# Designing a nanobody against a Streptomyces carbohydrate-binding module

A tryptophan, with its broad aromatic ring, is the most distinctive residue at this site, set among β-strands rich in alanine and valine. The target is a Streptomyces protein annotated as containing a glycosyl hydrolase family 98 putative carbohydrate-binding module. All structures and outcomes here come from computational prediction, with no assay behind them.

Target sequence: MLVEAGLERVSDGLHTEPELTRGRSYKLAVACAGKGKITLSIALKDPIRRTMECDGVPLRQRLTASAAKVRIDTEGMPGSTGMVAWRLDKADK

Starting nanobody, numbered sequentially along the chain: QVQLVESGGGLVQAGDSLRLSCAASGRTSSFYAMGWFRQALGKEREFVAVINNVFGSTYYTDSVKGRFTISRDNAKNTVYLQMNSLKPEDTAVYYCARLLRLSYSDGISADGVDYWGQGTQVTVSS

The starting design is the first lead. Each candidate changes the current lead and is compared with it, and its changes carry forward only if it ranks better.

## 1. Tyr32Phe + Ala33Thr + Leu100Gln + Leu102Ile

In CDR1, the binder's Tyr32 and Ala33 graze target Leu7. In CDR3, Leu100 brushes target Leu7, Glu8 and Met83, while Leu102 rests on Gly6 and forms a backbone hydrogen bond with Leu7.

The candidate ranks far worse. No reliable complex is predicted, and the loss cannot be assigned to any one change.

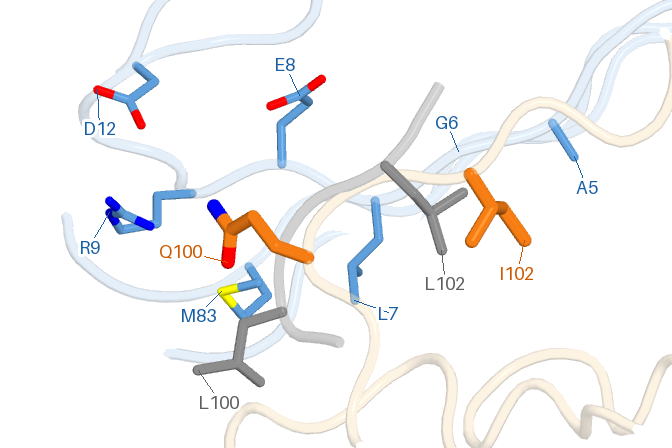
Leu102Ile and Leu100Gln near target Gly6, Leu7, Glu8 and Met83, with old side chains gray, new ones orange and target residues blue. Here and below, any dashes link polar atoms that lie close in one sampled model; the description keeps to bonds found in a majority of the models.

## 2. Tyr104His

The binder's Tyr104, in CDR3, lies against target Leu2 and Ala5 and pairs its backbone with Ala5.

Histidine is predicted to be strongly deleterious, leaving the binding mode uncertain. Its smaller, more polar ring probably covers this nonpolar patch less well.

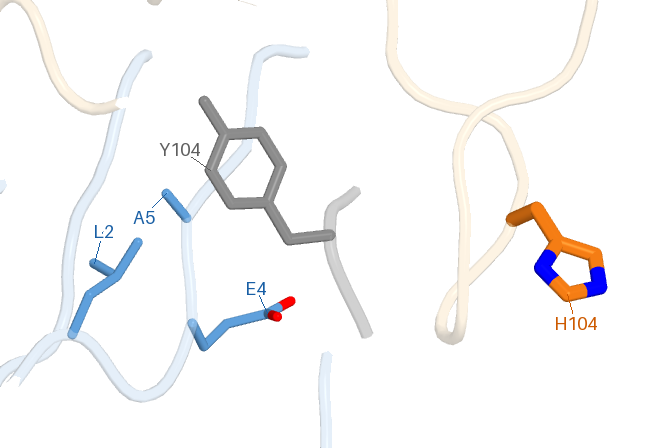
Tyr104His, overlaid on the earlier pose, beside target Leu2, Glu4 and Ala5.

## 3. Phe55Val + Leu100Ile + Leu102Pro + Tyr104Met

The binder's Phe55, in CDR2, spreads across target Ala29, Val30, Ala31, Pro58, Ala85, Trp86 and Arg87, and has a backbone hydrogen bond to Arg87. The other residues line the target's N-terminal strand.

A large predicted loss follows, with no dependable placement. Valine may cover too little surface, and proline lacks the backbone NH often used in strand pairing, but neither effect is isolated.

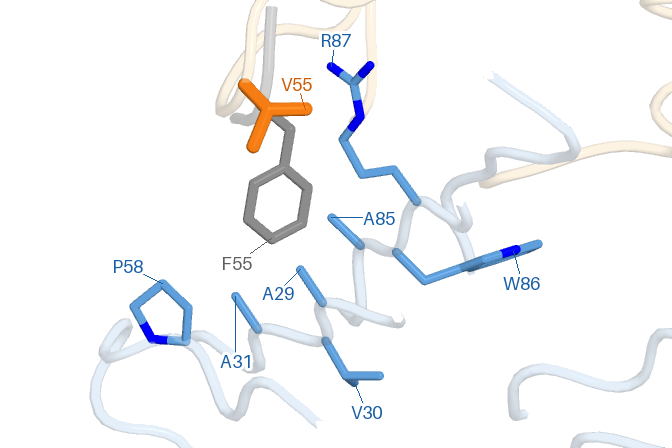
Phe55Val, overlaid on the earlier pose, near target Ala29, Ala31, Pro58 and Arg87.

## 4. Phe31Tyr + Leu100Lys + Leu102Ile + Tyr104Leu

The binder's Phe31, in CDR1, covers target Ala31, Cys32, Ala33, Met83 and Ala85. The CDR3 changes again affect residues facing the N-terminal strand.

This set is predicted to weaken binding greatly, and its orientation is unresolved. Burying a hydroxyl in a nonpolar patch could be costly, though the other changes may matter as much.

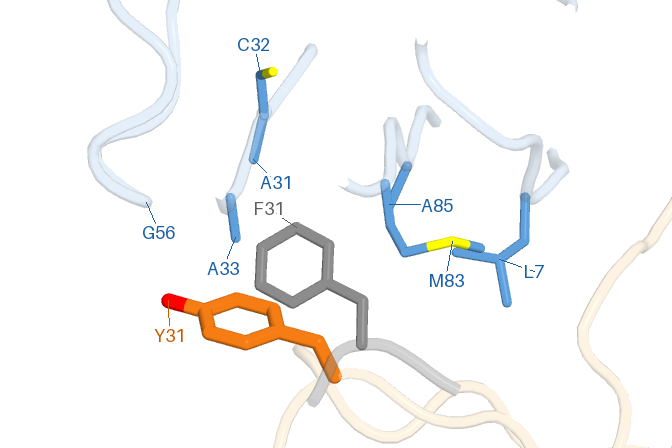
Phe31Tyr, overlaid on the earlier pose, near target Ala31, Cys32, Ala33, Met83 and Ala85.

## 5. Tyr32Asn + Asn52Gly + Phe55Trp + Ser103Val

Besides Tyr32 and Phe55, this candidate replaces the binder's Asn52, a CDR2 residue skimming target Gly6 and Ala85, and Ser103, a CDR3 residue against target Trp86.

It ranks far below the current lead and yields no trustworthy complex. Tryptophan might crowd the space phenylalanine fills, one of several possible causes.

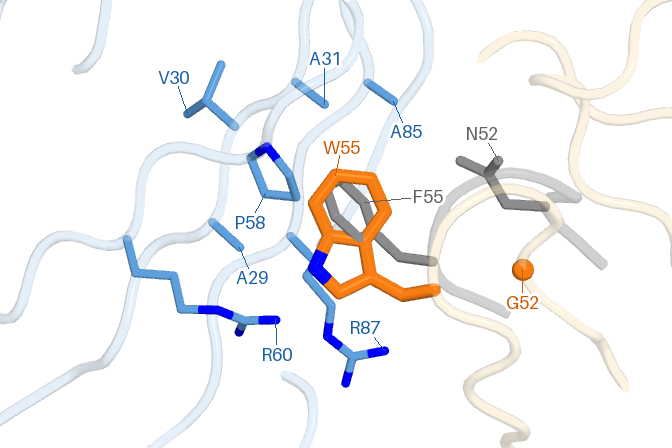
Phe55Trp and Asn52Gly near target Ala29, Pro58, Arg60, Ala85 and Arg87.

## 6. Ser103Arg

Here the binder's Ser103, next to target Trp86, changes alone.

Arginine is predicted to be neutral and is not kept. It hydrogen-bonds to the backbone of target His15 and leans on Thr16, while binder Ser105 gains packing against target Glu4. These gains may only offset the lost Trp86 contact and the cost of immobilizing a long side chain.

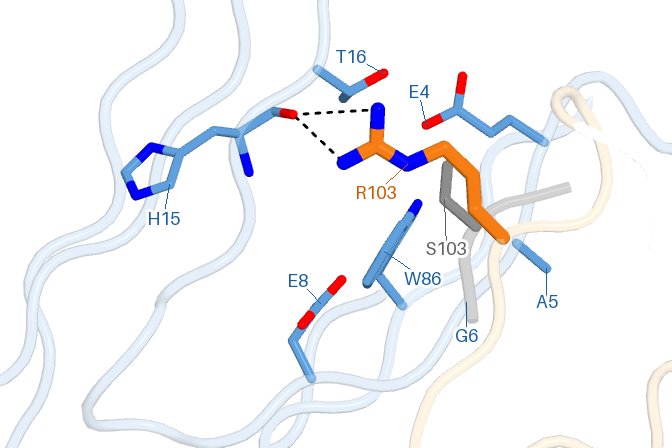
Ser103Arg among target Glu4, His15, Thr16 and Trp86.

## 7. Tyr32Phe

The binder's Tyr32 has only marginal contact with target Leu7, and this change removes just its hydroxyl.

The predicted loss is large, and the nanobody can no longer be placed with confidence. The target contacts do not explain this, although the hydroxyl might help organize the binder's own loops. This change alone could account for candidate 1.

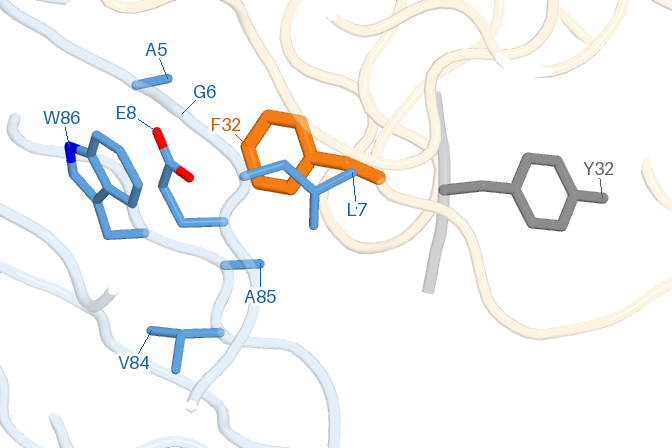
Tyr32Phe, overlaid on the earlier pose, near target Gly6, Leu7 and Ala85.

## 8. Ser103Asp

The binder's serine beside target Trp86 now becomes a short, negatively charged residue.

Aspartate ranks far worse, with no well-defined complex. Since arginine is tolerated here, a likely reason is repulsion from nearby target Glu4, perhaps with the cost of partly burying a carboxylate.

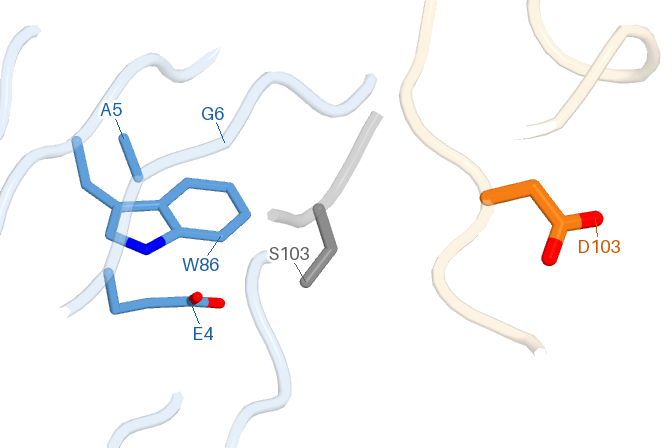
Ser103Asp, overlaid on the earlier pose, near target Glu4 and Trp86.

## 9. Phe55Leu + Ser57Arg + Leu102Arg + Tyr104Phe

The binder's Ser57, in CDR2, lightly touches target Leu2, Ala5 and Arg87. It changes together with Phe55, on the alanine-rich surface, and the strand-pairing Leu102 and Tyr104.

The combination is predicted to be highly deleterious, and no convincing arrangement emerges. Placing arginine near target Arg87 and removing the Phe55 ring are both plausible causes.

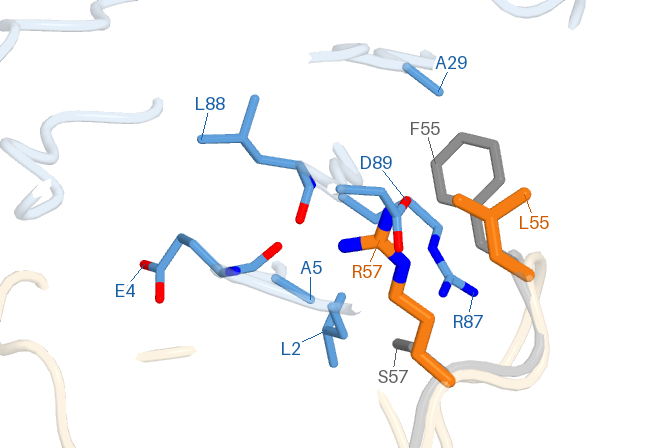
Phe55Leu and Ser57Arg, overlaid on the earlier pose, near target Leu2, Ala29 and Arg87.

## 10. Ser105Glu

The binder's Ser105, in CDR3, hydrogen-bonds to target Glu4 through both backbone and side chain.

Glutamate is predicted to weaken binding sharply, leaving the pose in doubt. It probably turns a hydrogen-bond partner of Glu4 into a repelling charge, echoing candidate 8.

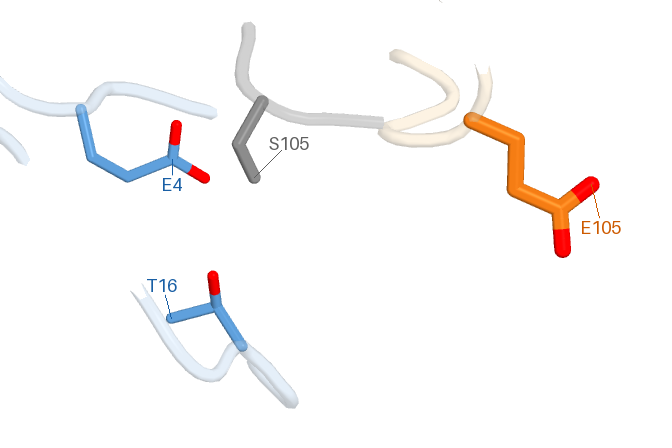
Ser105Glu, overlaid on the earlier pose, near target Glu4 and Thr16.

## 11. Asn52Arg + Phe55Tyr + Leu100Val + Tyr104Asn

The binder's Asn52 and Leu100 meet the target only lightly, whereas Phe55 covers the surface around target Ala85 and Tyr104 covers Leu2 and Ala5.

The result is a large predicted loss without a credible complex. Added polarity at the two aromatic positions may contribute, but the changes cannot be separated.

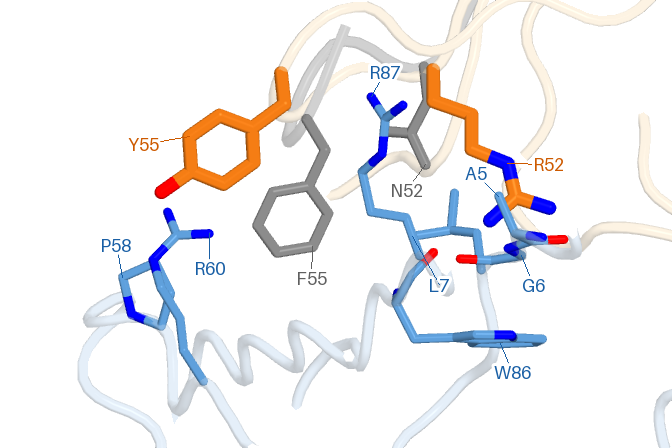
Phe55Tyr and Asn52Arg, overlaid on the earlier pose, near target Gly6, Pro58, Trp86 and Arg87.

## 12. Asn52Asp + Leu102Val + Ser103Arg + Asp106Ser

The binder's Asn52 skims target Gly6 and Ala85, Leu102 pairs with Leu7, and Ser103 meets Trp86. Asp106, in CDR3, has no persistent target contact.

This candidate ranks far better and becomes the current lead, carrying all its changes forward. Val102 keeps the backbone pairing and now nestles against target Leu7. Arg103 hydrogen-bonds to Thr16 and the His15 backbone while lying against Trp86. Neither Asp52 nor Ser106 engages the target steadily. Elsewhere, binder Ser57 gains a hydrogen bond to target Arg87, as Phe55 loses its own and its contact with target Ala31.

Valine's preference for β-strands may steady the pairing, and removing Asp106 may ease repulsion from the target's acidic residues. Ser103Arg alone is neutral, so the gain seems to need at least one of its companions.

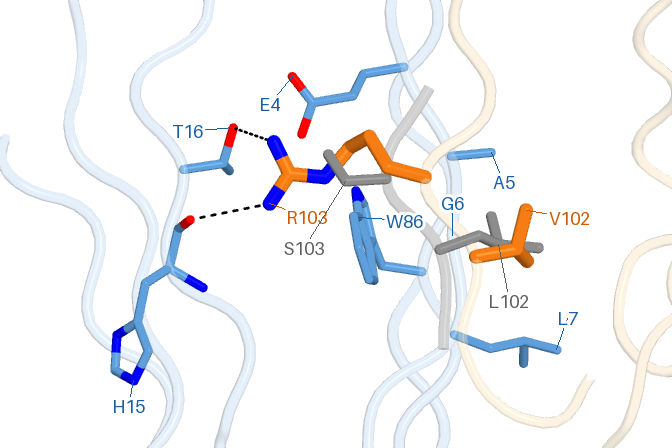
Ser103Arg and Leu102Val beside target Leu7, His15, Thr16 and Trp86.

## 13. Leu100Arg

In the new lead, the binder's Leu100 sits loosely by target Leu7, Glu8 and Met83.

The ranking is essentially unchanged, so leucine stays. Arginine rests against target Met83 but forms no salt bridge, and may simply trade one modest contact for another.

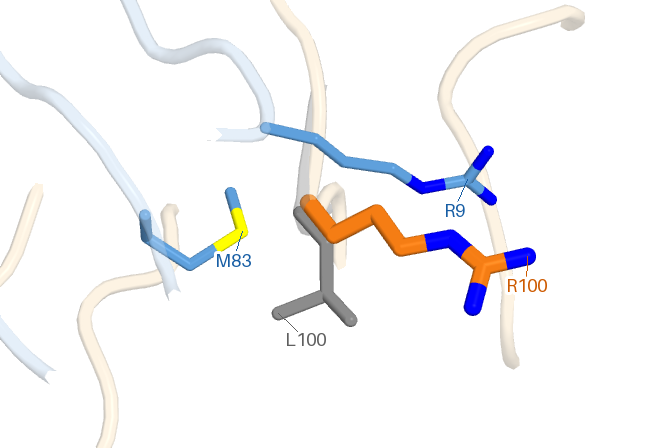
Leu100Arg near target Arg9 and Met83.

## 14. Asp52Phe + Val102Leu + Arg103Ser + Tyr104Phe

The binder's Asp52 has no lasting contact, Val102 and Tyr104 pair with target Leu7 and Ala5, and Arg103 reaches His15, Thr16 and Trp86. Positions 102 and 103 return to their starting residues.

Binding is predicted to weaken greatly. Both backbone pairings survive, Phe104 covers target Leu2 and Ala5, and Phe52 grazes Gly6 and Ala85. However, Leu102 shifts its packing from Leu7 to Gly6, and Ser103 bonds to Glu4 in place of the arginine's contacts. This fits a role for Val102 and Arg103 together, without clearing either phenylalanine of blame.

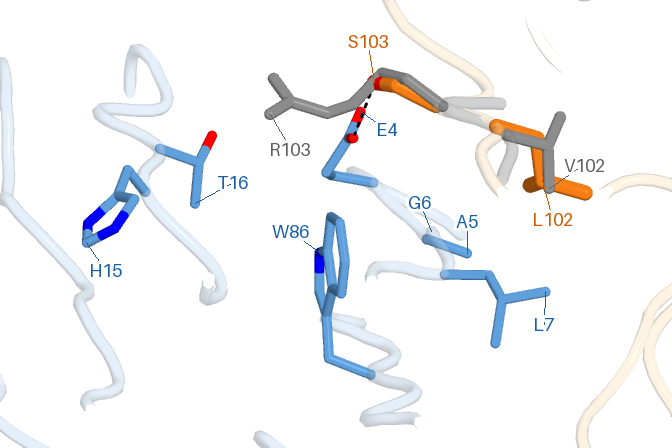
Arg103Ser and Val102Leu beside target Glu4, Gly6, Leu7, Thr16 and Trp86.

## 15. Ser30Met + Phe31Ile + Tyr32Trp + Arg103Ile

In CDR1, the binder's Ser30 brushes target Ala33, Phe31 covers the patch around target Met83, and Tyr32 grazes Leu7. Arg103 bonds to target His15 and Thr16.

The candidate ranks worse. Met30 settles on target Ala33, Ile31 keeps the old patch and adds Leu7, and Trp32 still only grazes Leu7. Ile103 touches target Glu4 and Trp86 but cannot make the arginine's hydrogen bonds. Nonpolar contact grows elsewhere too, yet apparently fails to repay the lost bonds or the lost Phe31 ring.

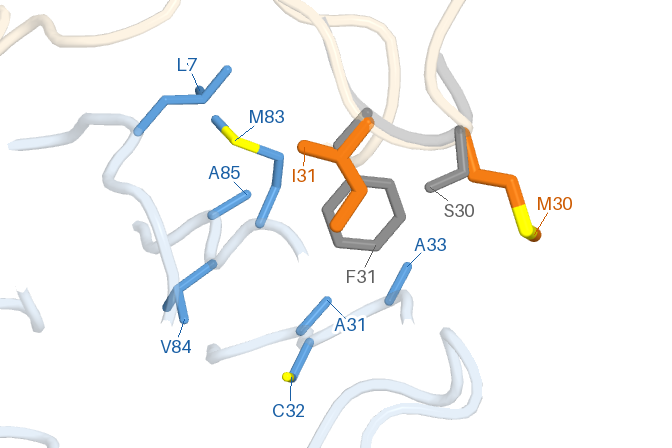
Phe31Ile and Ser30Met near target Leu7, Ala31, Ala33 and Met83.

## 16. Arg101Val

The binder's Arg101, in CDR3, forms a salt bridge with target Glu8 but also lies close to the like charge of target Arg9.

Valine is predicted to be beneficial and joins the current lead. It only brushes target Leu7, Glu8, Arg9 and Met83, while binder Phe55 regains contact with target Ala31. An exposed salt bridge is often worth little, so relieving repulsion and favoring a strand conformation may outweigh its loss.

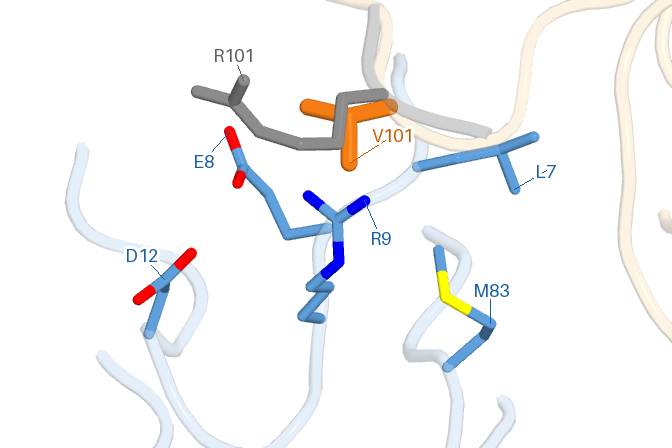
Arg101Val near target Leu7, Glu8, Arg9 and Met83.

## 17. Leu100Arg

The change from candidate 13 returns, now next to Val101. The binder's Leu100 lightly touches target Leu7 and Met83.

This time the predicted loss is large, and leucine stays. The nanobody adopts a different pose, with Arg100 pairing its backbone with target Leu7 and forming a salt bridge to Glu8. With Arg101 gone, Glu8 may be free to draw the loop out of register. The same change can thus fare differently when its neighbor differs.

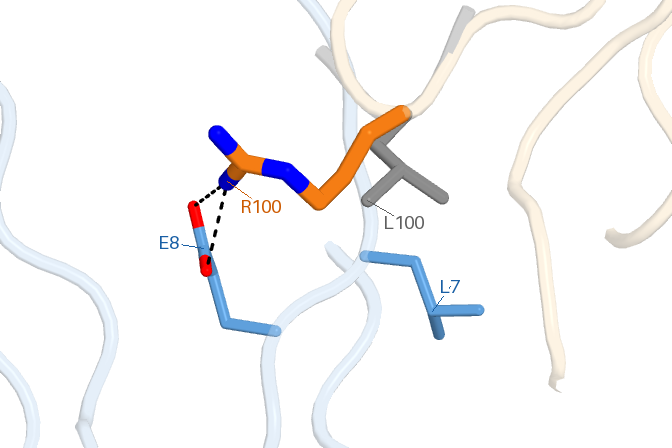
Leu100Arg beside target Leu7 and Glu8, with the old binder overlaid on the new pose.

## What this target wants from a binder

The best design is candidate 16, which carries Asn52Asp + Arg101Val + Leu102Val + Ser103Arg + Asp106Ser. It ranks far above the start, with a confidently predicted interface.

Final sequence: QVQLVESGGGLVQAGDSLRLSCAASGRTSSFYAMGWFRQALGKEREFVAVIDNVFGSTYYTDSVKGRFTISRDNAKNTVYLQMNSLKPEDTAVYYCARLLVVRYSSGISADGVDYWGQGTQVTVSS

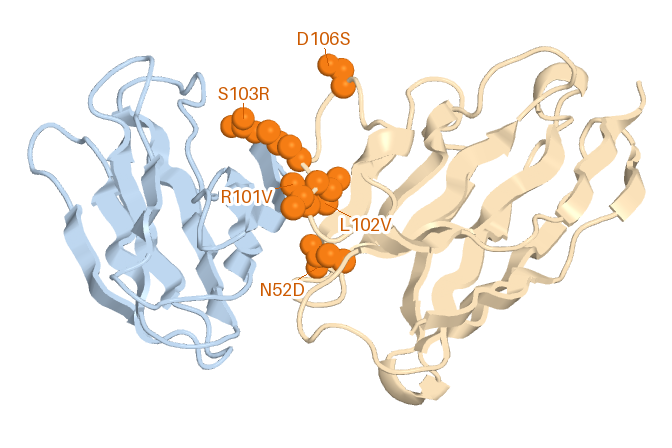
The final complex, with the target pale blue, the binder pale orange and side chains that differ from the start as orange spheres.

The predictions favor a CDR3 that pairs with the target's N-terminal strand, binder Val102 with target Leu7 and binder Tyr104 with target Ala5. Valine suits position 101, and tyrosine beats histidine at 104. In the company of Val102 and the other retained changes, binder Arg103 supplies a long hydrogen-bond donor that lies against target Trp86 and reaches Thr16.

On the alanine-rich surface, the favored design keeps binder Phe31 and Phe55, with Val54 against target Ala85 and Ser57 bonding to target Arg87. Every candidate replacing either phenylalanine ranks worse, though always alongside other changes.

The predictions disfavor acidic residues at binder positions 103 and 105, near target Glu4, and arginine at 101, beside target Arg9. They also argue against arginine at binder position 100 once Val101 is present, and against removing the hydroxyl of binder Tyr32, despite its slight contact with the target.